# Antibody substitutions at a helix and strand surface of a RelE/ParE toxin

This site posed a mixed chemical problem. Its helices presented hydrophobic side chains interspersed with polar ones, while a neighbouring strand offered a tryptophan and backbone groups available for hydrogen bonding. A binder had to cover the nonpolar patches without leaving buried polar groups unpaired.

The target was a type II toxin-antitoxin system RelE/ParE family toxin from Pseudomonadota: MELKWTSKALSDLARLYDFLVLASKPAAARTVQSLTQAPVILLTHPRMGEQLFQFEPREVRRIFTGEYEIRYELTGQTIYVLRLWYTRENR

The starting binder was an antibody Fv: VH: QVQLVQSGAEVKKPGSSVKVSCKASGGTFSYAATHWVRQAPGQGLEWMGGIIPFFDTIDYNQRFKGRVTITADESTSTAYMELSSLRSEDTAVYYCARGGDWYTPFDVFHYWGQGTLVTVSS VL: DIVMTQTPLSLSVTPGQPASISCRSSQSLVNIFGNTSLHWYLQKPGQSPQLLIYFDSIRASGVPDRFSGSGSGTDFTLKISRVEAEDVGVYYCMQTLQLPPTFGQGTKLEIK

Structure prediction before any mutation:
Amino acid sequence: MELKWTSKALSDLARLYDFLVLASKPAAARTVQSLTQAPVILLTHPRMGEQLFQFEPREVRRIFTGEYEIRYELTGQTIYVLRLWYTRENR
Amino acid sequence: QVQLVQSGAEVKKPGSSVKVSCKASGGTFSYAATHWVRQAPGQGLEWMGGIIPFFDTIDYNQRFKGRVTITADESTSTAYMELSSLRSEDTAVYYCARGGDWYTPFDVFHYWGQGTLVTVSS
Amino acid sequence: DIVMTQTPLSLSVTPGQPASISCRSSQSLVNIFGNTSLHWYLQKPGQSPQLLIYFDSIRASGVPDRFSGSGSGTDFTLKISRVEAEDVGVYYCMQTLQLPPTFGQGTKLEIK
């Protein structure tokens, strides 16, 4: 089982960093680093997130960590982090 | 498919400095953490510090604070570690390792360079 | 600093027999996400370290399934179900819960 980040998910993290750095650069860095660790639990509990049935037949799910939503997809033995949002962000 | 290639072995005198390079190929350099770990002959592993270029954040092991400078050049995907005021007990193999990656967690060292032997002798 | 203690420091095993290496931390390694920030590396003779197990129990890509990791918040075990000649080297546990990351002293595995 592998965990991979899509280019769009990486862009989401970069955008989040830019938002957070306005308050504190060290805190922004630690927050984004922590968010890259949050999906690791999915390697052992891949279906713990709520399924998003509008994406069928793709198995797309979401988890929440603090004030952030992480959307991911299960494909074979790979989990793709698709998107990441701060929960007050417009989608 | 990340590869880390380090600069060659060096022989240094006490009191001088050494700068070791670590060039990365494959994967993303800017979002990944590059760590430096040393191993004295016949001894275990000791973390020296690390950098994540995108965040421009650097952490040092306090045992080396003041003697270690870690930098990165994103245009060449190369990290550097400079150790100053060298002593004979700094004789070691110096490894770079790649931690945090958008495809891997920050704190896990998935990829290691080949090591750079630095010998400090009078 | 979190102290990591490995036992035994040296281990001699007949090929085909199991091996078990213990690692103990001076405090819990469970992070705020519920993951255990403990990792295992093998350094084969004359080589750089290589990742075997990360976050306590997850095998790295390409690592044979005869390697397994398990543990609780402070006590961890690396098991090799059947030792092969290629498994010779020094095994290190490492914590990354807190800066600085710290390693155990290493356990040298040899073939009888």
């Amino acid at each position: 089982m592998e965990l991979k980040w899509t280019s769009k998910a990486l862009s989401d993290l970069a955008r989040l960093y830019d938002f957070l750095v306005l308050a504190s650069k060290p805190a922004a860095a630690r927050t984004v680093q922590s968010l890259t660790q949050a999906p690791v639990i999915l390697l052992t509990h891949p279906r713990m997130g709520e399924q998003l049935f509008q994406f069928e037949p793709r198995e797309v799910r979401r988890i929440f960590t603090g004030e952030y939503e992480i959307r991911y997809e299960l494909t074979g033995q790979t989990i793709y982090v698709l998107r990441l949002w701060y929960t007050r962000e417009n989608r | 498919q990340v590869q880390l290639v380090q600069s060659g072995a060096e022989v240094k005198k006490p009191g001088s400095s050494v700068k070791v390079s670590c060039k990365a190929s494959g994967g993303t350099f800017s979002y990944a953490a590059t760590h430096w770990v040393r191993q004295a002959p016949g001894q275990g592993l000791e973390w020296m510090g690390g950098i994540i270029p995108f965040f421009d954040t650097i952490d040092y092991n306090q045992r080396f604070k003041g003697r270690v400078t870690i930098t990165a050049d994103e245009s060449t995907s190369t990290a550097y570690m400079e150790l100053s005021s060298l002593r004979s007990e700094d004789t070691a193999v110096y490894y770079c390792a790649r931690g945090g990656d958008w495809y891997t967690p920050f704190d896990v060292f998935h990829y290691w360079g080949q090591g750079t032997l630095v010998t400090v002798s009078s | 600093d979190i102290v990591m203690t490995q036992t035994p420091l040296s281990l001699s095993v007949t090929p085909g027999q199991p091996a078990s290496i213990s690692c103990r931390s001076s405090q819990s390694l469970v992070n705020i996400f519920g993951n255990t920030s403990l990792h295992w590396y093998l350094q084969k003779p004359g080589q750089s370290p290589q990742l075997l197990i990360y976050f306590d129990s997850i095998r790295a890509s390409g690592v044979p399934d005869r390697f397994s990791g398990s543990g609780s918040g402070t006590d961890f075990t690396l098991k090799i179900s059947r030792v092969e000649a290629e498994d010779v080297g020094v095994y290190y546990c490492m914590q990354t819960l807190q800066l600085p990351p710290t390693f155990g002293q290493g356990t040298k595995l040899e073939i009888k």

Structures and effects on binding were both computed with a model rather than measured. Binder residues carry HC (heavy chain) or LC (light chain) and are numbered sequentially along each chain; residues without a prefix belong to the target. Each step was compared with the reference, the best design up to that point.

## HC CDR3 and the target strand

Step 1 put phenylalanine in place of HC Trp102, valine in place of HC Tyr103 and phenylalanine in place of LC Tyr54. The tryptophan had contacted Trp5, Leu10, Leu13, Val32 and Thr36, HC Tyr103 had lain against Lys4 and Trp5, and LC Tyr54 had grazed Leu43. Predicted binding was essentially unchanged, and the reference stayed. HC Phe102 reached only Trp5 and Leu10, and the valine made no lasting contact. Closer packing of LC Phe54 against Leu43 may have helped offset these losses.

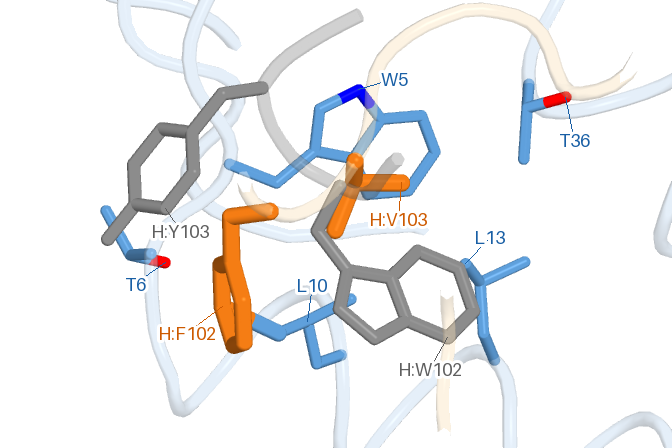
Phenylalanine in place of HC Trp102 and valine in place of HC Tyr103 are overlaid near Trp5 and Leu10, with old side chains gray, new ones orange and target residues blue. The close-ups each come from a single predicted structure, whose polar contacts are dashed; the text goes by what most predictions agree on, which may be fewer bonds.

Step 2 combined methionine in place of HC Tyr31, isoleucine in place of HC Trp102 and alanine in place of HC Thr104. In contrast to the broadly engaged tryptophan, the tyrosine had only brushed Ala14, and the threonine had no stable contact. The variant was predicted to bind more tightly and became the reference. HC Ile102 formed a backbone-to-backbone hydrogen bond with Trp5, while the methionine lightly touched Leu10 and Ala14, and the alanine Trp5. Smaller side chains may have let the loop settle against the strand, although this step isolated none of them.

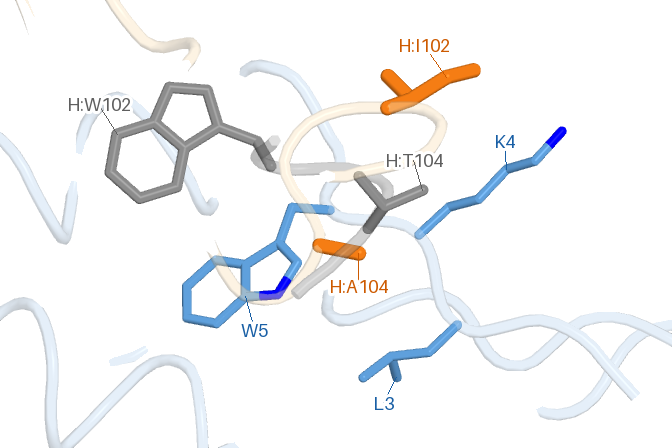
Isoleucine in place of HC Trp102 and alanine in place of HC Thr104 are overlaid beside Leu3, Lys4 and Trp5.

## The helical face around Gln37

Step 3 placed glutamine in place of LC Phe33, which had covered Ser34, Gln37 and Ala38. Predicted binding was sharply reduced. No reliable pose emerged, so the need for a flat, nonpolar ring on this helix remained an inference.

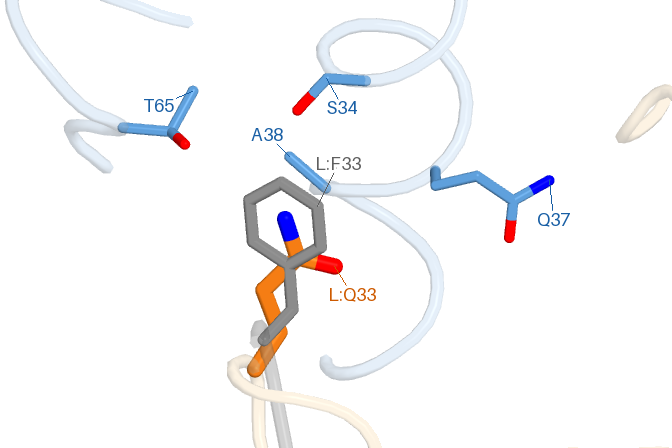
Glutamine in place of LC Phe33 is shown with Ser34, Gln37 and Ala38.

Step 4 returned threonine in place of HC Ala104, which had been in marginal contact with Trp5. The result was a poorer predicted binder. Threonine packed against Gln33, but HC Asp107 lost its hydrogen bond to Gln37, suggesting that the larger, polar side chain shifted the loop.

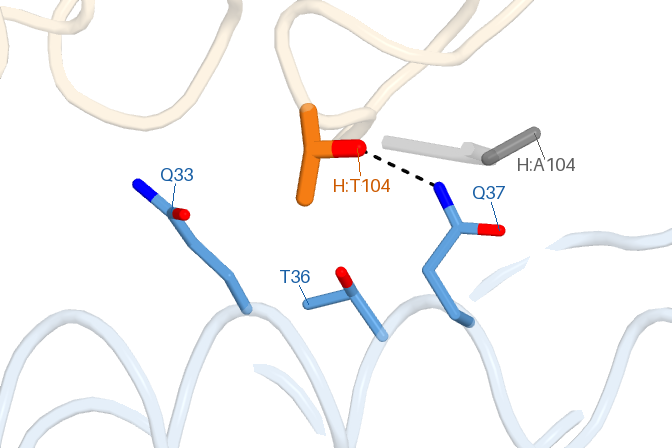
Threonine in place of HC Ala104 is overlaid near Gln33, Thr36 and Gln37.

Step 5 introduced tryptophan in place of HC Phe55, glutamine in place of HC Ile102 and phenylalanine in place of HC Tyr103. The first position had contacted Tyr17 and Val32, the second had bonded to the Trp5 backbone, and the third had grazed Trp5. This combination was predicted to bind more weakly. HC Trp55 added Leu13, HC Gln102 kept the backbone bond and HC Phe103 met Lys4, so the contacts did not explain the decline.

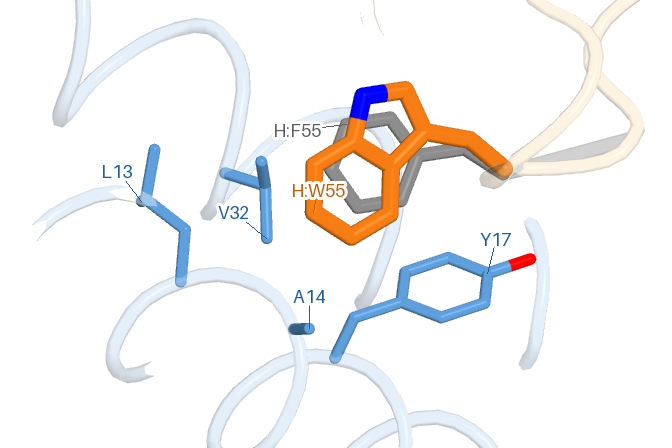
Tryptophan in place of HC Phe55 is shown with Leu13, Tyr17 and Val32.

In step 6, serine stood in place of HC Ala104, next to Trp5. Predicted binding was reduced. Serine only skimmed Thr36 and Gln37, and the backbone bond between HC Ile102 and Trp5 disappeared. Together with step 4, this suggested that a hydroxyl suited the position less well than a plain methyl group.

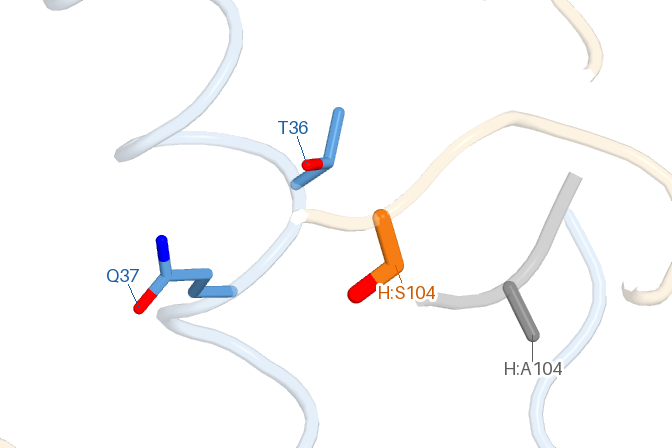
Serine in place of HC Ala104 is overlaid beside Thr36 and Gln37.

Step 7 brought phenylalanine in place of HC Asp101, alanine in place of HC Asp107 and aspartate in place of LC Ile58. HC Asp101 had no persistent partner, HC Asp107 had hydrogen-bonded to Gln37, and the isoleucine had rested on Leu43. The variant was a much poorer predicted binder and could not be placed with confidence. Removing a hydrogen bond and putting a charge beside leucine were both plausible costs, but could not be separated.

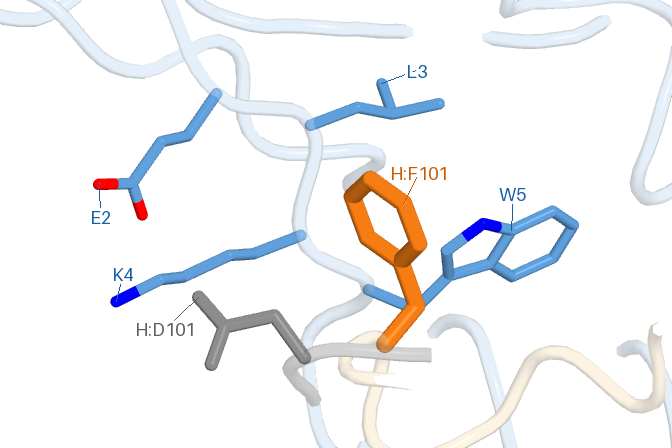
Phenylalanine in place of HC Asp101 is laid onto the earlier pose near Glu2, Leu3, Lys4 and Trp5.

## HC CDR2 and the centre of the interface

Step 8 set leucine in place of HC Phe55, which had packed against Tyr17 and Val32 and hydrogen-bonded to Tyr17 through its backbone. Predicted binding was greatly improved, and the substitution was carried forward. Leucine kept those interactions and added Gln33. Its flexible aliphatic side chain probably fitted between the helices better than a rigid ring.

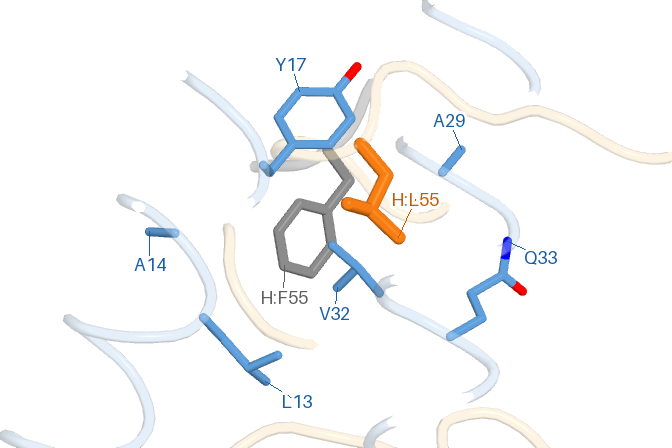
Leucine in place of HC Phe55 is shown among Tyr17, Val32 and Gln33.

Step 9 used leucine in place of HC Ile52, tyrosine in place of HC Ala104 and glutamine in place of HC Pro105. In the new reference, the isoleucine had touched Gln33, the alanine Trp5 and Thr36, and the proline Thr36, Gln37 and Val40. The variant was predicted to bind far more weakly. HC Leu52 and HC Gln105 made no lasting contacts, HC Tyr104 reached Leu3, and the backbone bond to Trp5 was lost. Added bulk and the loss of proline's rigidity may together have reshaped the loop.

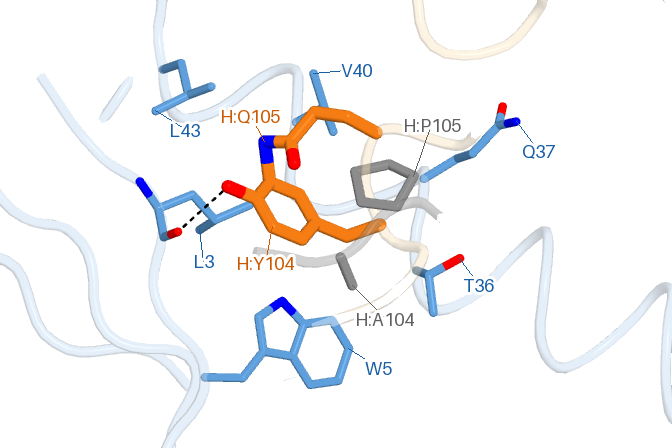
Tyrosine in place of HC Ala104 and glutamine in place of HC Pro105 are shown with Leu3, Trp5, Thr36 and Val40.

Step 10 put valine in place of LC Phe55, whose ring had spanned Gln37 and Val40. Predicted binding fell steeply. Valine retained only Val40, and HC Asp107 no longer bonded to Gln37. The ring may have held that glutamine in position for its HC partner.

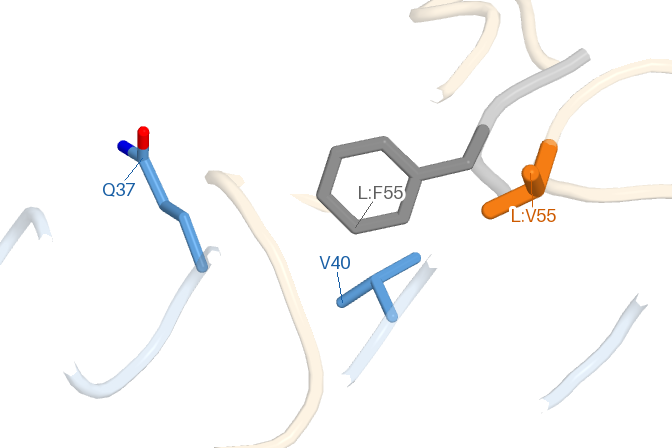
Valine in place of LC Phe55 is shown beside Gln37 and Val40.

Step 11 joined valine in place of HC Leu55 with serine in place of HC Phe106 and leucine in place of LC Asn35. HC Leu55 had contacted Tyr17, Val32 and Gln33, and the phenylalanine Gln33 and Thr36, while the asparagine had touched Val40 and bonded to the Gln37 backbone. A much poorer predicted binder resulted. Valine reached only Tyr17, serine had no stable contact, and LC Leu35 packed against Val40 and Ile41 without the hydrogen bond. Lost packing and lost polar pairing could both have contributed.

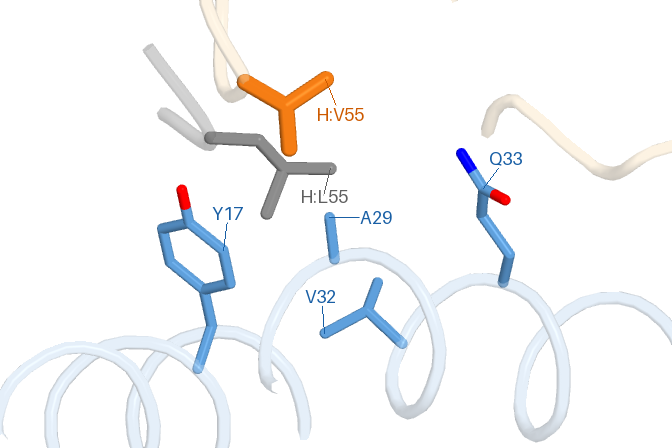
Valine in place of HC Leu55 is shown with Tyr17, Val32 and Gln33.

## The helix from Gln33 to Leu43

Step 12 placed threonine in place of LC Ile58, a packing partner of Leu43. Predicted binding was strongly reduced. Threonine still met Leu43, but HC Ile102 lost its backbone bond to Trp5 and HC Tyr103 left Lys4. The local contact offered no explanation, though the distant losses hinted at a shift of the whole binder.

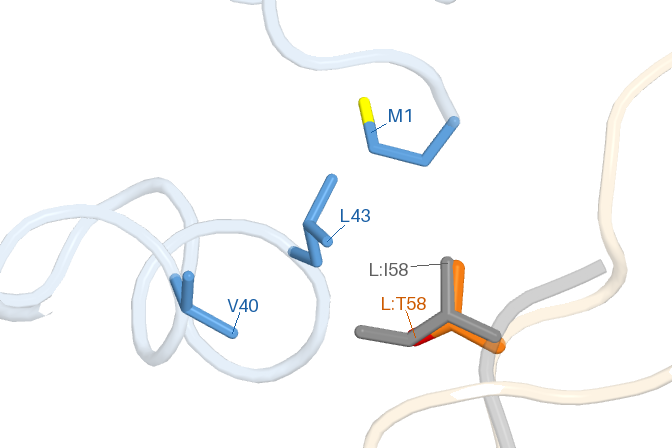
Threonine in place of LC Ile58 is shown with Met1, Val40 and Leu43.

Step 13 combined asparagine in place of HC Ile52, threonine in place of HC Ala104 and leucine in place of HC Phe106. Between them, the old residues had covered Trp5, Gln33 and Thr36. This design was predicted to bind much more weakly. Of the new side chains, only leucine even grazed the target, at Gln37. HC Pro105 also left Gln37 and Val40, and the Trp5 backbone bond broke. The threonine, unfavorable alone in step 4, probably accounted for part of the loss.

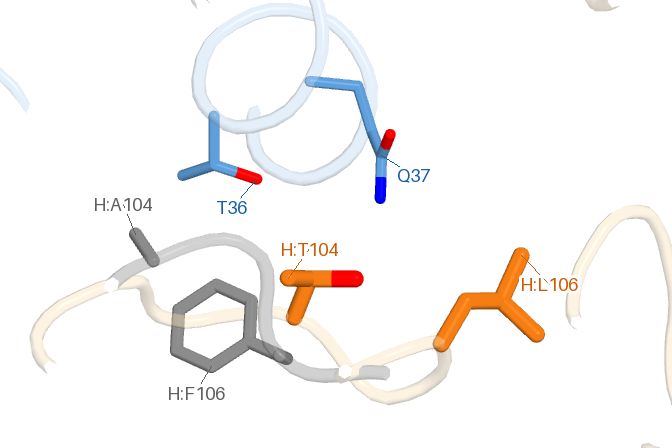
Leucine in place of HC Phe106 and threonine in place of HC Ala104 are overlaid near Thr36 and Gln37.

Step 14 placed glutamine in place of LC Ile58, which had rested against Leu43. The variant was a better predicted binder and became the reference. Glutamine also packed against Leu43, so the contacts left the gain unexplained. A longer, neutral side chain without a branch near the backbone may have suited this edge better than isoleucine, threonine or aspartate.

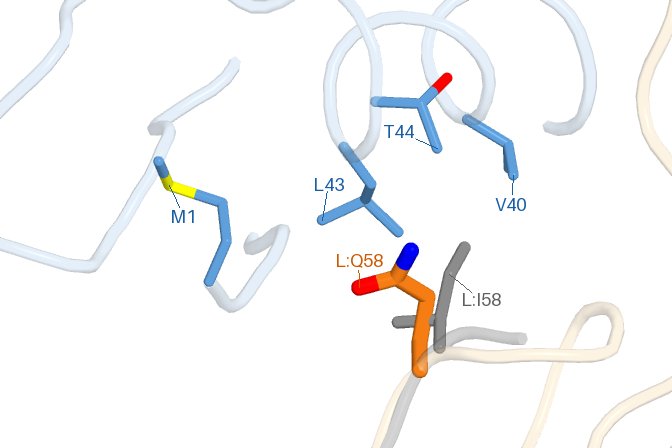
Glutamine in place of LC Ile58 is shown with Met1, Leu43 and Thr44.

## The strand edge and adjoining helix

Step 15 introduced arginine in place of LC Tyr54, a framework residue that had lightly touched Met1, Glu2, Leu3 and Leu43. Predicted binding was greatly reduced. Arginine stayed near the first three but lost Leu43 and formed no salt bridge with Glu2. Since phenylalanine had been tolerated within step 1, an uncharged ring appeared to suit this position.

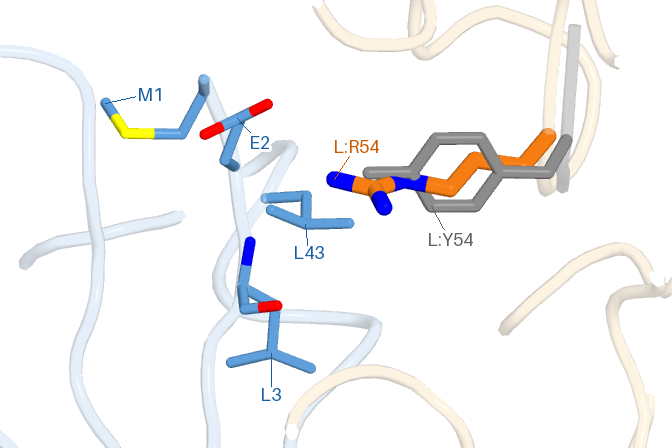
Arginine in place of LC Tyr54 is shown with Met1, Glu2, Leu3 and Leu43.

Step 16 put methionine in place of HC Tyr103, which had lain along Lys4. The design was predicted to bind far more weakly. Methionine only brushed Leu3 and Trp5, and the adjacent backbone bond to Trp5 was lost. Tyrosine may have steadied the strand pairing in this reference, although valine had been tolerated among the different neighbours of step 1.

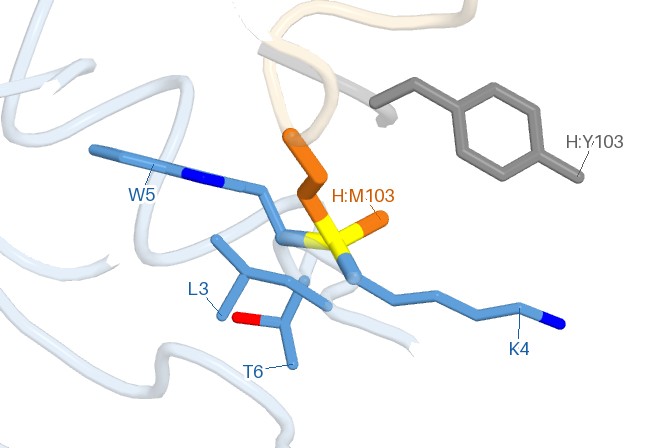
Methionine in place of HC Tyr103 is shown beside Leu3, Lys4 and Trp5.

Step 17 put tryptophan in place of HC Tyr103, the same partner of Lys4. Predicted binding dropped sharply. The larger ring lay against Leu13, Val32 and Thr36, and the residue's backbone bonded to Thr36, while HC Ile102 lost its bond to Trp5 and HC Ala104 its packing there. The new helical contacts apparently did not compensate for the disturbed strand pairing.

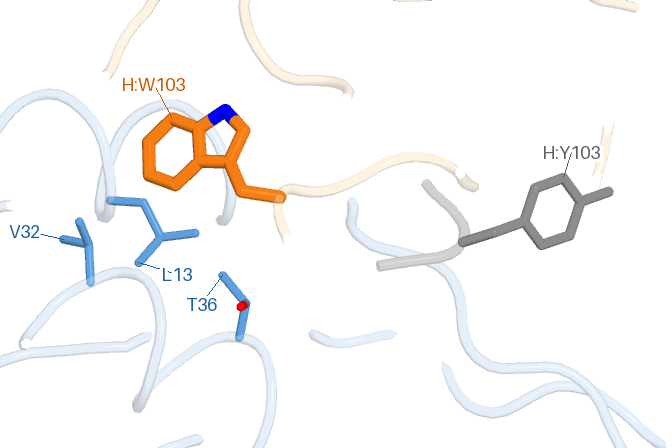
Tryptophan in place of HC Tyr103 is overlaid near Leu13, Val32 and Thr36.

Step 18 set tyrosine in place of LC Asn35, which had hydrogen-bonded to the backbone of Gln37 and Ile41 and packed against Val40 and Ile41. This was a far poorer predicted binder. Tyrosine contacted Gln37 and Val40 but made neither bond, and several HC contacts were lost. The compact amide probably supplied a bonding geometry that the ring could not.

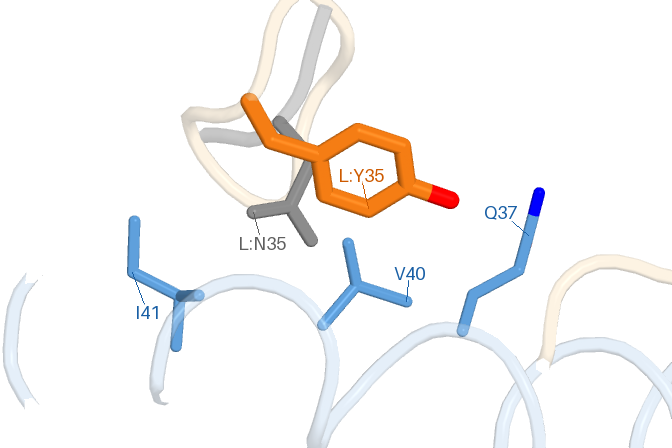
Tyrosine in place of LC Asn35 is shown with Gln37, Val40 and Ile41.

## The whole interface

The best design overall was the variant from step 14: VH: QVQLVQSGAEVKKPGSSVKVSCKASGGTFSMAATHWVRQAPGQGLEWMGGIIPFLDTIDYNQRFKGRVTITADESTSTAYMELSSLRSEDTAVYYCARGGDIYAPFDVFHYWGQGTLVTVSS VL: DIVMTQTPLSLSVTPGQPASISCRSSQSLVNIFGNTSLHWYLQKPGQSPQLLIYFDSQRASGVPDRFSGSGSGTDFTLKISRVEAEDVGVYYCMQTLQLPPTFGQGTKLEIK

It differed from the start by HC Met31, HC Leu55, HC Ile102, HC Ala104 and LC Gln58, and was predicted to bind far more tightly, with a confidently modelled interface.

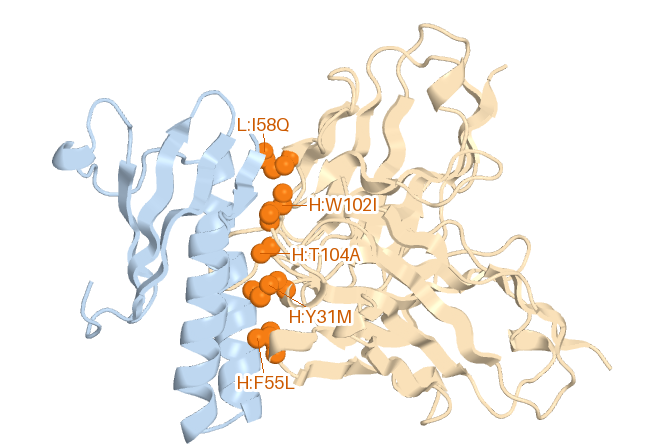
The final complex is shown with the target pale blue, the binder pale orange and side chains that differ from the start as orange spheres.

Along the strand, the predictions favored backbone pairing between HC Ile102 and Trp5, flanked by HC Tyr103 against Lys4 and a small, nonpolar HC Ala104. Between Tyr17 and Val32, they favored the medium-sized aliphatic HC Leu55. Around Gln37 and Val40, they favored aromatic rings at LC Phe33 and LC Phe55 and a backbone-binding amide at LC Asn35. Near Leu43, they preferred an uncharged ring at LC Tyr54 and the long, neutral LC Gln58.

HC Ile52, HC Pro105 and HC Phe106 supplied further packing, and HC Asp107 bonded to Gln37, but these were changed only in combination. The salt bridge from HC Asp56 to Lys25 went untested. The predictions argued against hydroxyls or bulk in place of HC Ala104, against removing the LC rings, and against larger side chains that gained contacts at the expense of hydrogen bonds to the target backbone.